# Side-chain choices in a minibinder against an XRE family antidote protein

The starting design is a 63-residue minibinder that lays a four-stranded sheet against a mostly helical surface of its target, a bacterial XRE family plasmid maintenance system antidote protein. All structures and binding effects here are computed, and would need testing in the laboratory.

Target sequence: MPTKYEPIHPGEILSTEFLDPLGVSATELARAIHVPPNRVTRLINGQAAVTPDTALRLARALRTTPEFWLNLQMRFDLDMAADAGGVMDDIQPIVVM

Starting design: HLGFEIRYSDYNFGVAIIRAPPDKADAAEEWLRERGFEVVYRYYGKDGSVRVIAQSAEARRLR

The predicted pose of the binder on its target:
């Protein structure tokens, strides 16, 4: 089966693993966390990062920790930067083992 | 087979999500605990499945 690895944006996790199974719309979530609907839709579409403010709000609404969302964001950011590659491949260690 | 589906797993950043039938939810939680995760929450989806949400125990913050 052909597969294509892509970094998973935290907004995709929010949509597929939380909102869809719960039957909660982006508008309903936005109201629950006191933000404009566009803020949630941009997150779901991968057009905005999870900020600490958003992580705190999501954690309360969805009964996660704030760190759950920030760790998803950190993994995404690291994967995107690693996929960009380039000059980082030439960095040699300056510490001894 | 495990009897449940791993939707997301990242041990290094301490996040895991499992989708399970209700009768496999306890097994899914035990499977995660054996791998160093702490279950944060479980909830029932409208499709009748359970989502188990977990973090690495090392990711907890001291207060």
């Amino acid at each position: 089966m052909p597969t294509k690895y892509e970094p998973i944006h935290p907004g995709e996790i929010l949509s597929t693993e939380f909102l869809d199974p719960l039957g909660v719309s982006a508008t309903e979530l936005a109201r629950a966390i006191h933000v404009p609907p566009n803020r949630v839709t941009r997150l779901i579409n991968g057009q905005a990062a999870v900020t600490p403010d958003t992580a705190l709000r999501l954690a309360r609404a969805l009964r996660t920790t704030p760190e759950f969302w920030l760790n998803l964001q950190m993994r995404f950011d690291l994967d995107m930067a690693a996929d960009a590659g380039g000059v980082m491949d030439d960095i040699q260690p300056i510490v001894v083992m | 087979h495990l009897g449940f589906e791993i939707r997301y797993s990242d041990y290094n950043f301490g996040v895991a999500i499992i989708r399970a039938p209700p009768d496999k939810a306890d097994a899914a939680e035990e499977w995660l605990r054996e791998r160093g995760f702490e279950v944060v929450y479980r909830y029932y989806g409208k499709d009748g499945s359970v989502r188990v949400i977990a973090q690495s125990a090392e990711a907890r913050r001291l207060r």

In the middle of the sheet, binder Val15, Ile17, Ile53 and Gln55 gather around target Phe68. Binder Arg7 and Arg51 form salt bridges with target Glu17, and binder Tyr43 lies against target Phe18 and Leu22. Toward one side, binder Asp10 and Phe13 meet target Arg75, while a loop carrying binder Lys46 reaches target Pro21.

Each variant is compared with its parent, the best design up to that point.

## 1. F13R

Binder Phe13 sits in a loop, resting against target Met74, Arg75 and Leu78 while its backbone hydrogen-bonds to Asn71. Replacing it with arginine is predicted to be deleterious, and the parent stands.

The variant cannot be placed reliably on the target. A likely reason is that arginine removes a flat nonpolar surface and brings a positive charge next to target Arg75.

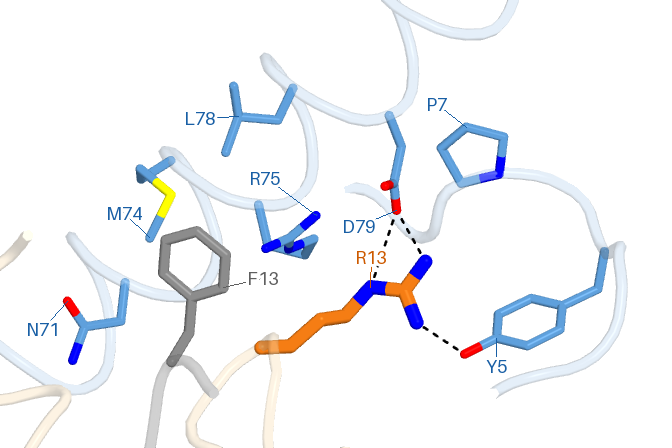
F13R near target Met74, Arg75 and Leu78, with the old side chain in gray, the new one in orange and target residues in blue. In every panel, a dashed line is a polar contact in that particular model; only those that persist from model to model count as bonds in the text.

## 2. Y43K

On strand 3, binder Tyr43 covers target Phe18 and Leu22 and hydrogen-bonds to the backbone of Glu17. With lysine here, the predicted effect is negative, so tyrosine stays.

No dependable binding geometry emerges. Lysine's charged tip is probably a poor match for this nonpolar patch.

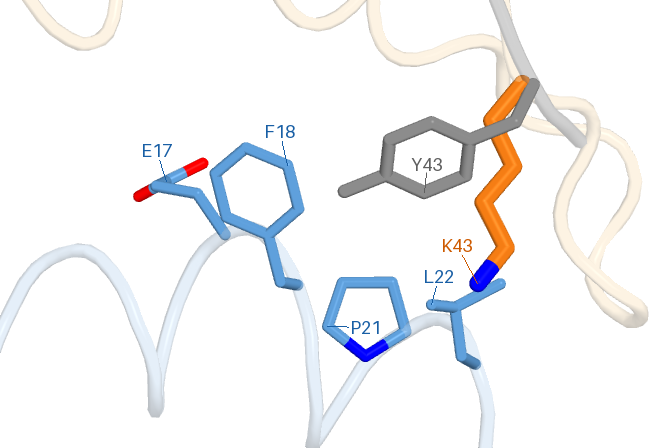
Y43K overlaid on the parent's pose, beside target Glu17, Phe18, Pro21 and Leu22.

## 3. D10L and I53L

Binder Asp10, on strand 1, forms a salt bridge with target Arg75, and binder Ile53, on strand 4, contacts target Phe18 and Phe68. Changing both to leucine is predicted to be deleterious, and neither mutation is kept.

The new contacts are uncertain. Leucine cannot replace a salt bridge, and its branching may fit the aromatic rings less well than isoleucine's. Either mutation could be responsible.

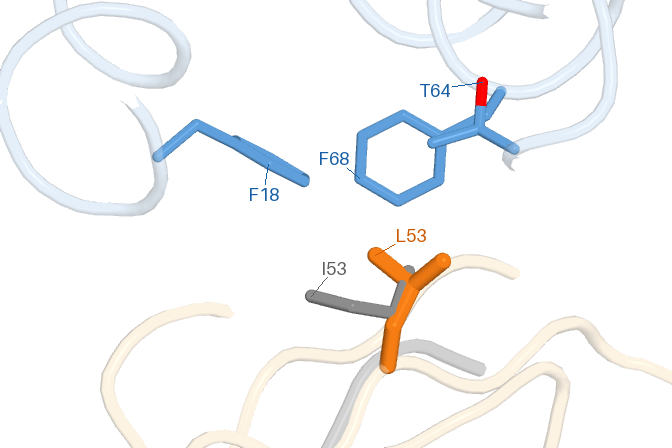
I53L among target Phe18, Thr64 and Phe68.

## 4. I17K

Binder Ile17, on strand 2, touches target Glu17 and Phe68. Lysine has a strongly negative predicted effect and is not carried forward.

Although lysine might seem a natural partner for the glutamate, the complex has no reliable pose. Burying a charge beside target Phe68 probably costs more in lost hydration than an ion pair could repay.

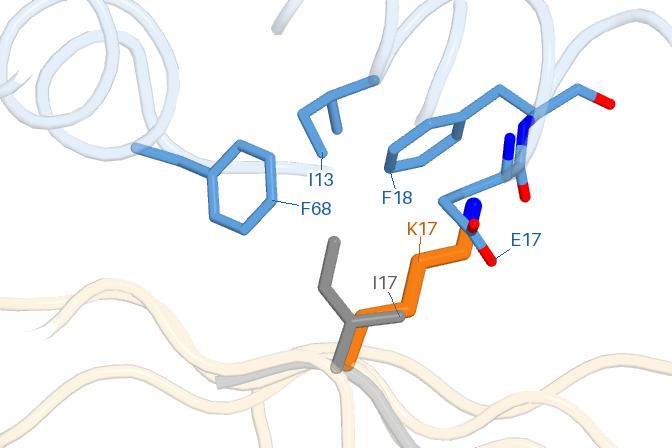
I17K overlaid on the parent's pose, with target Ile13, Glu17, Phe18 and Phe68.

## 5. K46T

The binder's loop residue Lys46 makes a backbone-to-backbone hydrogen bond with target Pro21 and leans on Gly23. Threonine is predicted to be neutral, leaving the parent in place.

Thr46 keeps that bond and adds a hydrogen bond to the Pro21 backbone, while binder Val40 gains contact with target Thr64. Because the retained bond uses main-chain atoms, the side chain may matter little.

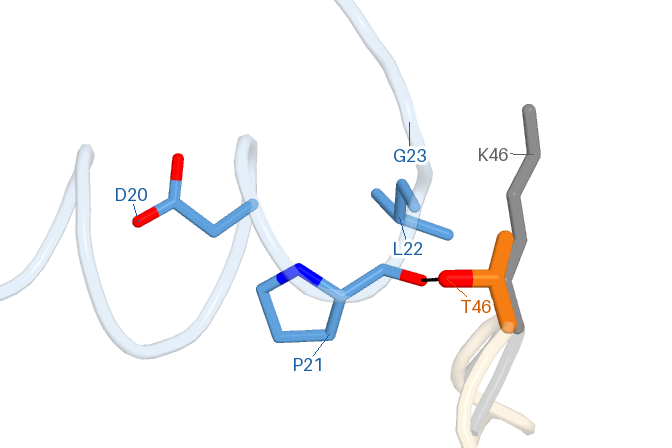
K46T beside target Asp20, Pro21, Leu22 and Gly23.

## 6. R7L and G45S

Binder Arg7, on strand 1, lies against target Glu17 in a salt bridge, whereas binder Gly45, on strand 3, only grazes target Pro21. Together the mutations are predicted to be strongly deleterious, and both are dropped.

How this variant would sit is unclear. Losing the charge pair is a plausible cause, but serine also adds bulk where glycine has none, and the effects cannot be separated.

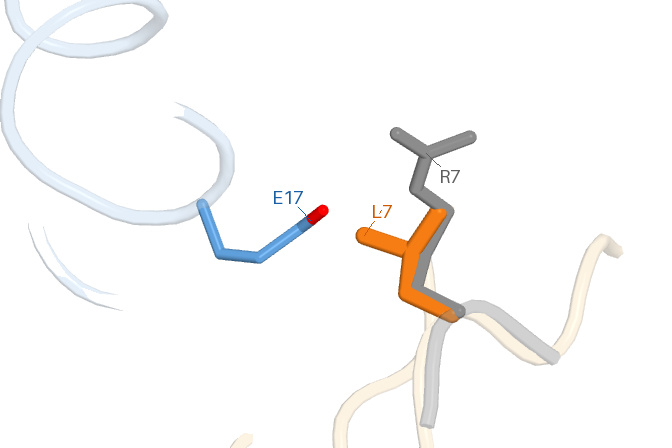
R7L overlaid on the parent's pose, next to target Glu17.

## 7. G45F and R51V

Here binder Gly45, at the fringe of target Pro21, becomes phenylalanine. Valine replaces binder Arg51, a strand 4 residue that pairs with target Glu17 and contacts Pro21. The predicted effect is negative, and the parent is retained.

There is no trustworthy pose to inspect. Valine gives up the salt bridge, and the large ring may crowd the interface.

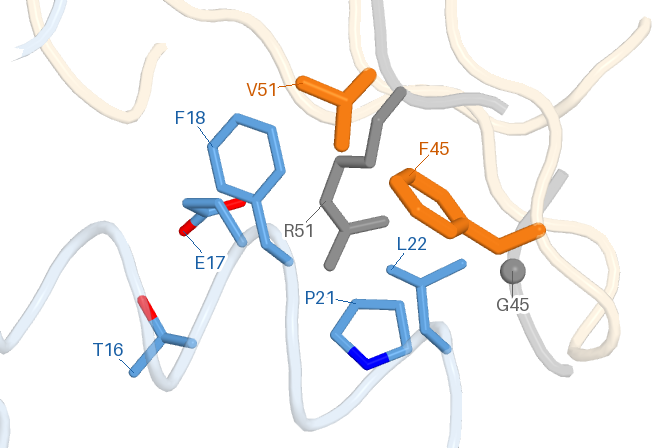
G45F and R51V near target Glu17, Phe18, Pro21 and Leu22.

## 8. I17L and R51I

Both binder positions border target Glu17: Ile17 also touches target Phe68, and Arg51 supplies a salt bridge and touches target Pro21. This pair of mutations is predicted to be deleterious and is set aside.

The binding arrangement is again unresolved. Both variants that remove Arg51 fare worse, which suggests that its charge is useful, although each carries another mutation that could explain the loss.

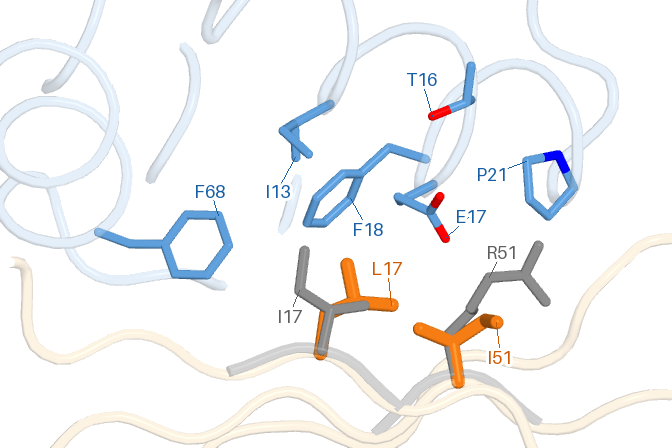
I17L and R51I overlaid on the parent's pose, with target Glu17, Phe18, Pro21 and Phe68.

## 9. S9L

Binder Ser9 lies on strand 1 and has no persistent contact with the target. Leucine is predicted to be beneficial, and this variant becomes the parent.

Leu9 makes no lasting contact either, so the interface does not explain the gain. It may improve packing within the binder and steady the strand bearing Arg7, Tyr8 and Asp10.

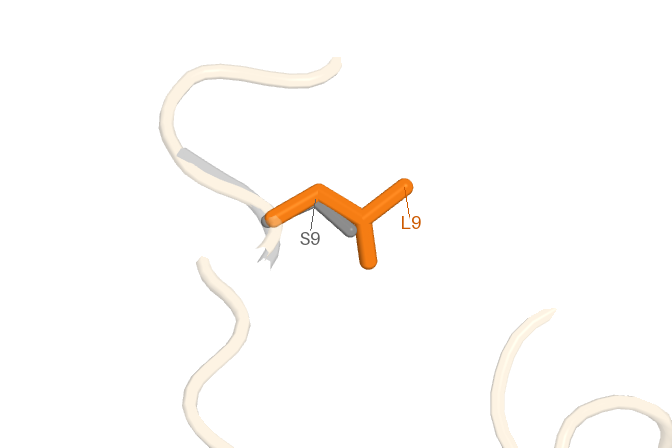
S9L on the binder, with no target residue near enough to be drawn.

## 10. D10N and V15I

Binder Asp10 pairs with target Arg75, and binder Val15, on strand 2, sits against target Phe68 and Leu72. For asparagine and isoleucine together, the predicted effect is strongly negative. The parent does not change.

No reliable pose results, even though both mutations look conservative. Asparagine lacks aspartate's charge, and isoleucine adds a methyl group where space may be tight. Variant 3 also loses Asp10 and fares worse, but neither variant isolates that position.

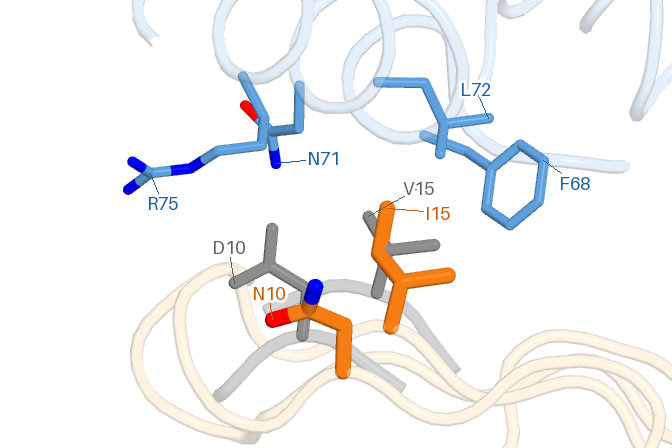
D10N and V15I with target Phe68, Asn71, Leu72 and Arg75.

## 11. V40L and Y43I

These mutations share strand 3. Binder Val40 touches target Thr64, while binder Tyr43 contacts target Phe18 and Leu22 and bonds to the Glu17 backbone. The predicted effect is positive, and both pass into the new parent.

Leu40 still meets target Thr64. Ile43 loses the hydrogen bond but nestles against target Phe18, Pro21 and Leu22, and binder Arg51 gains a hydrogen bond to the backbone of target Thr16. Taken with Y43K, this suggests that position 43 needs nonpolar surface more than a hydroxyl, though the gain belongs to the pair.

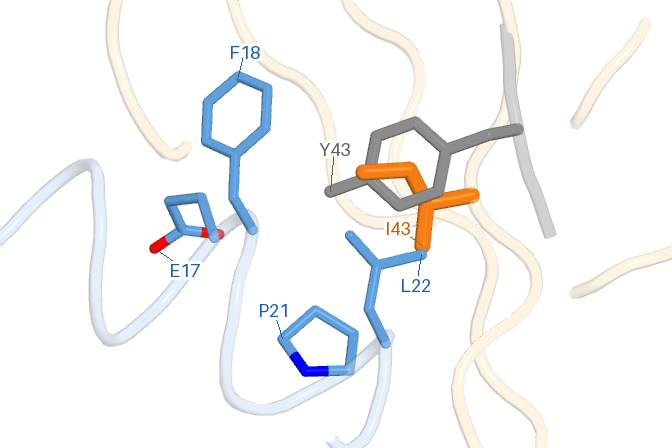
Y43I beside target Glu17, Phe18, Pro21 and Leu22.

## 12. N12E

Binder Asn12, in a loop, makes only glancing contact with target Arg75. Glutamate is predicted to be beneficial and is carried forward.

The binder's new Glu12 forms a salt bridge with that arginine, joining binder Asp10. Greater reach and a negative charge probably turn a marginal contact into a useful one.

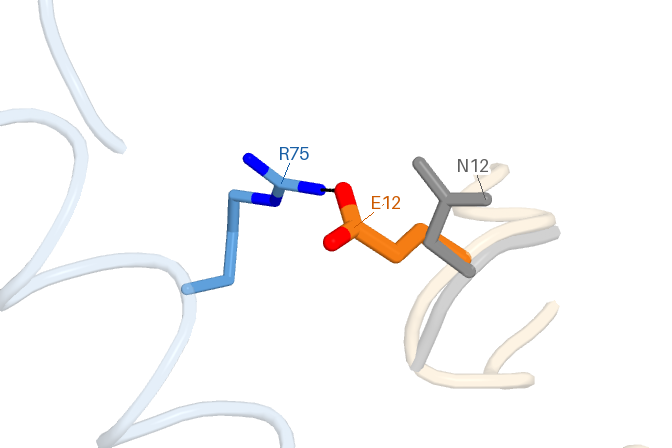
N12E next to target Arg75.

## 13. Y41V and S49L

In the current parent, binder Tyr41 on strand 3 lies across target Leu62, Arg63 and Thr64 and hydrogen-bonds to the Leu62 backbone. Binder Ser49, on strand 4, has no regular target partner. The combination has a positive predicted effect and becomes the parent.

Val41 touches only target Arg63, and Leu49 makes no sustained contact. Elsewhere, binder Arg7 gains a salt bridge with target Glu12, and binder Arg19 gains one with target Glu17. Target Ile13 now contacts binder Ile17 in place of Tyr8. The smaller valine may let the sheet settle differently, or leucine may stabilize the fold, so neither can be credited alone.

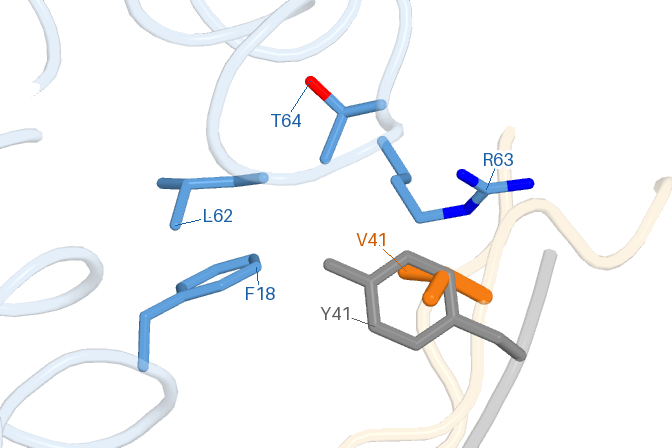
Y41V with target Phe18, Leu62, Arg63 and Thr64.

## 14. V15T and Q55A

Binder Val15 contacts target Phe68 and Leu72, and binder Gln55, on strand 4, touches and hydrogen-bonds to target Thr65. The double mutation is predicted to be neutral and is not adopted.

Thr15 keeps contact with Phe68 alone, and Ala55 no longer engages the target. Threonine's valine-like shape may help it fit, and the bond to Thr65 appears dispensable.

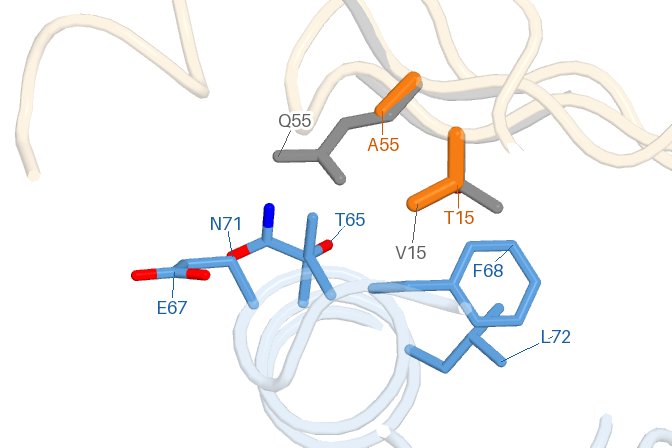
V15T and Q55A near target Thr65, Phe68 and Leu72.

## 15. K46H

Binder Lys46 now rests on target Leu22 and Gly23, with its backbone still bonded to Pro21. Histidine leaves predicted binding essentially unchanged, so lysine stays.

His46 preserves the main-chain bond, contacts target Pro21 and Leu22, and hydrogen-bonds to the Leu22 backbone. As with threonine, a new hydrogen bond brings no clear benefit, perhaps because it only replaces one made to water.

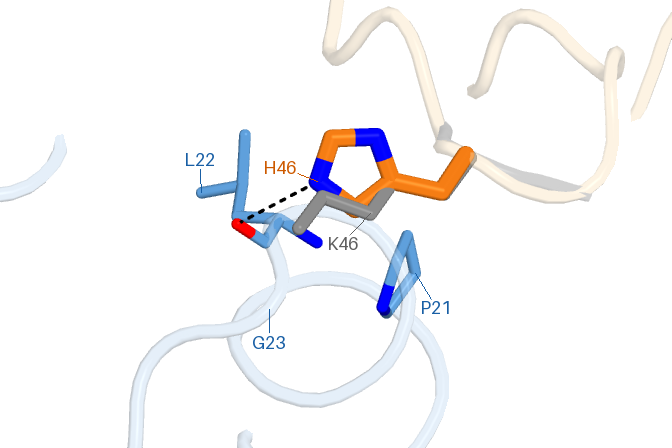
K46H beside target Pro21, Leu22 and Gly23.

## 16. V15S and Q55A

Serine replaces binder Val15 against target Phe68 and Leu72, and alanine again replaces binder Gln55, the partner of target Thr65. The predicted effect is negligible, and the parent remains.

Ser15 only brushes target Phe68, Asn71 and Leu72, while Ala55 has no stable contact. Close packing at position 15 therefore seems unnecessary in this parent, possibly because the surrounding contacts hold the sheet in place.

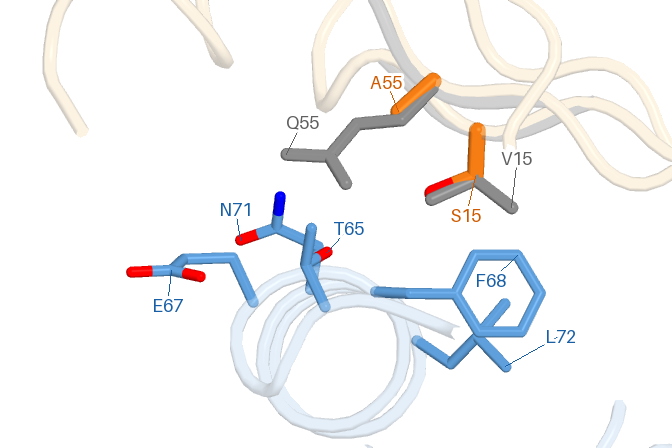
V15S and Q55A near target Thr65, Phe68, Asn71 and Leu72.

## 17. R60K

Binder Arg60, on helix 2, just reaches target Thr65. The change to lysine is predicted to be neutral and is not kept.

Lys60 has no consistent target contact. Swapping one positive residue for another at the rim probably leaves little to gain or lose.

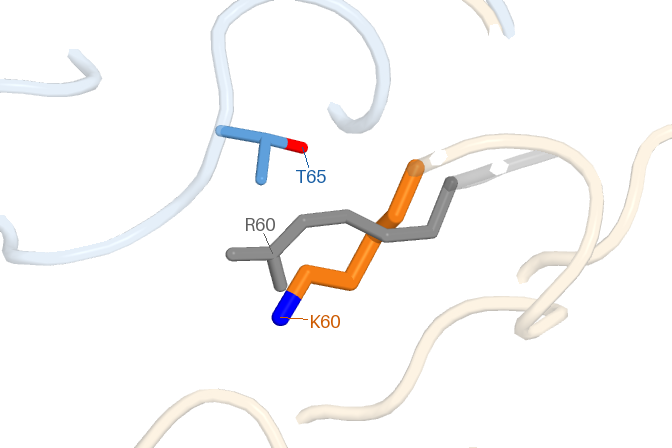
R60K near target Thr65.

## 18. K46N and R63A

Binder Lys46 bonds through its backbone to target Pro21 and touches Leu22 and Gly23. The binder's terminal Arg63 forms a salt bridge with target Glu67. Mutating both has no appreciable predicted effect, and the parent stands.

Asn46 retains the main-chain bond, touches target Pro21, and hydrogen-bonds to the backbones of Asp20 and Pro21. Ala63 loses the salt bridge. An ion pair at a chain end may be too mobile to contribute much, although the mutations could also offset each other.

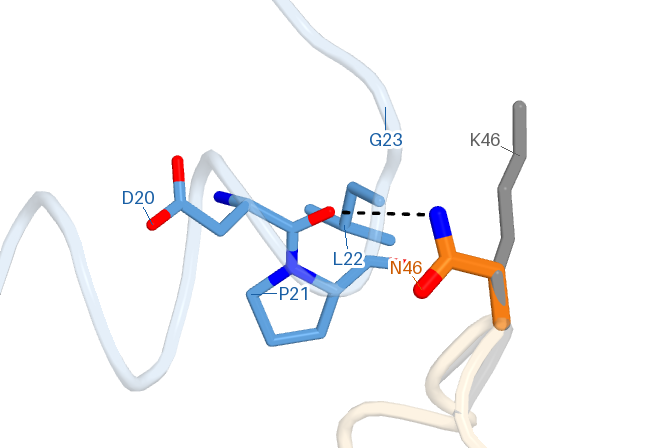
K46N beside target Asp20, Pro21, Leu22 and Gly23.

## The resulting design

The best design is variant 13, which carries S9L, N12E, V40L, Y41V, Y43I and S49L. Their combined predicted effect relative to the start is strongly positive, and the interface is modelled with confidence.

Final design: HLGFEIRYLDYEFGVAIIRAPPDKADAAEEWLRERGFEVLVRIYGKDGLVRVIAQSAEARRLR

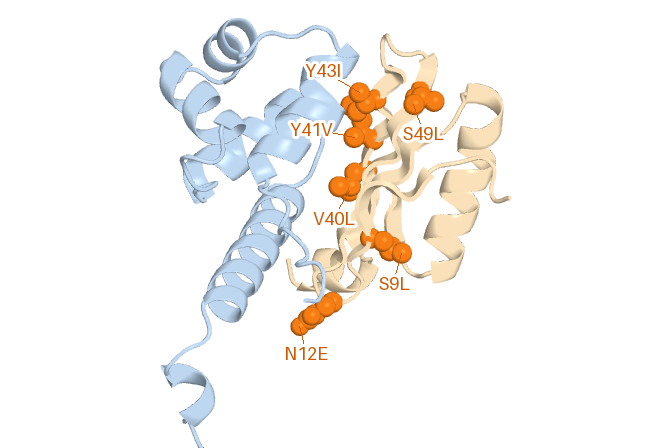
The whole final complex, with the target in pale blue, the binder in pale orange and side chains that differ from the start as orange spheres.

## What this target wants from a binder

The predictions favor a nonpolar center. Binder Ile17, Ile43 and Ile53 together cover target Ile13, Phe18, Leu22 and Phe68, and binder Leu40 extends the packing over target Thr64, Thr65 and Phe68. To the side, binder Phe13 lies against target Met74, Arg75 and Leu78. Leucines at binder positions 9 and 49 and valine at 41 belong to the favored design, though only Leu9 is assessed alone.

Around this center, the predictions favor complementary charges: arginines at binder positions 7, 19 and 51 facing target Glu17, and acidic residues at 10 and 12 facing target Arg75. Binder position 46 keeps its backbone bond to target Pro21 with every side chain tried, and positions 55, 60 and 63 appear tolerant. Position 15 accepts threonine or serine alongside Q55A.

The predictions disfavor positive charge at binder positions 13 and 43, and especially at 17. They also disfavor every variant that removes Arg7, Asp10 or Arg51, although the accompanying mutations, including added bulk at positions 15 and 45, may share the blame.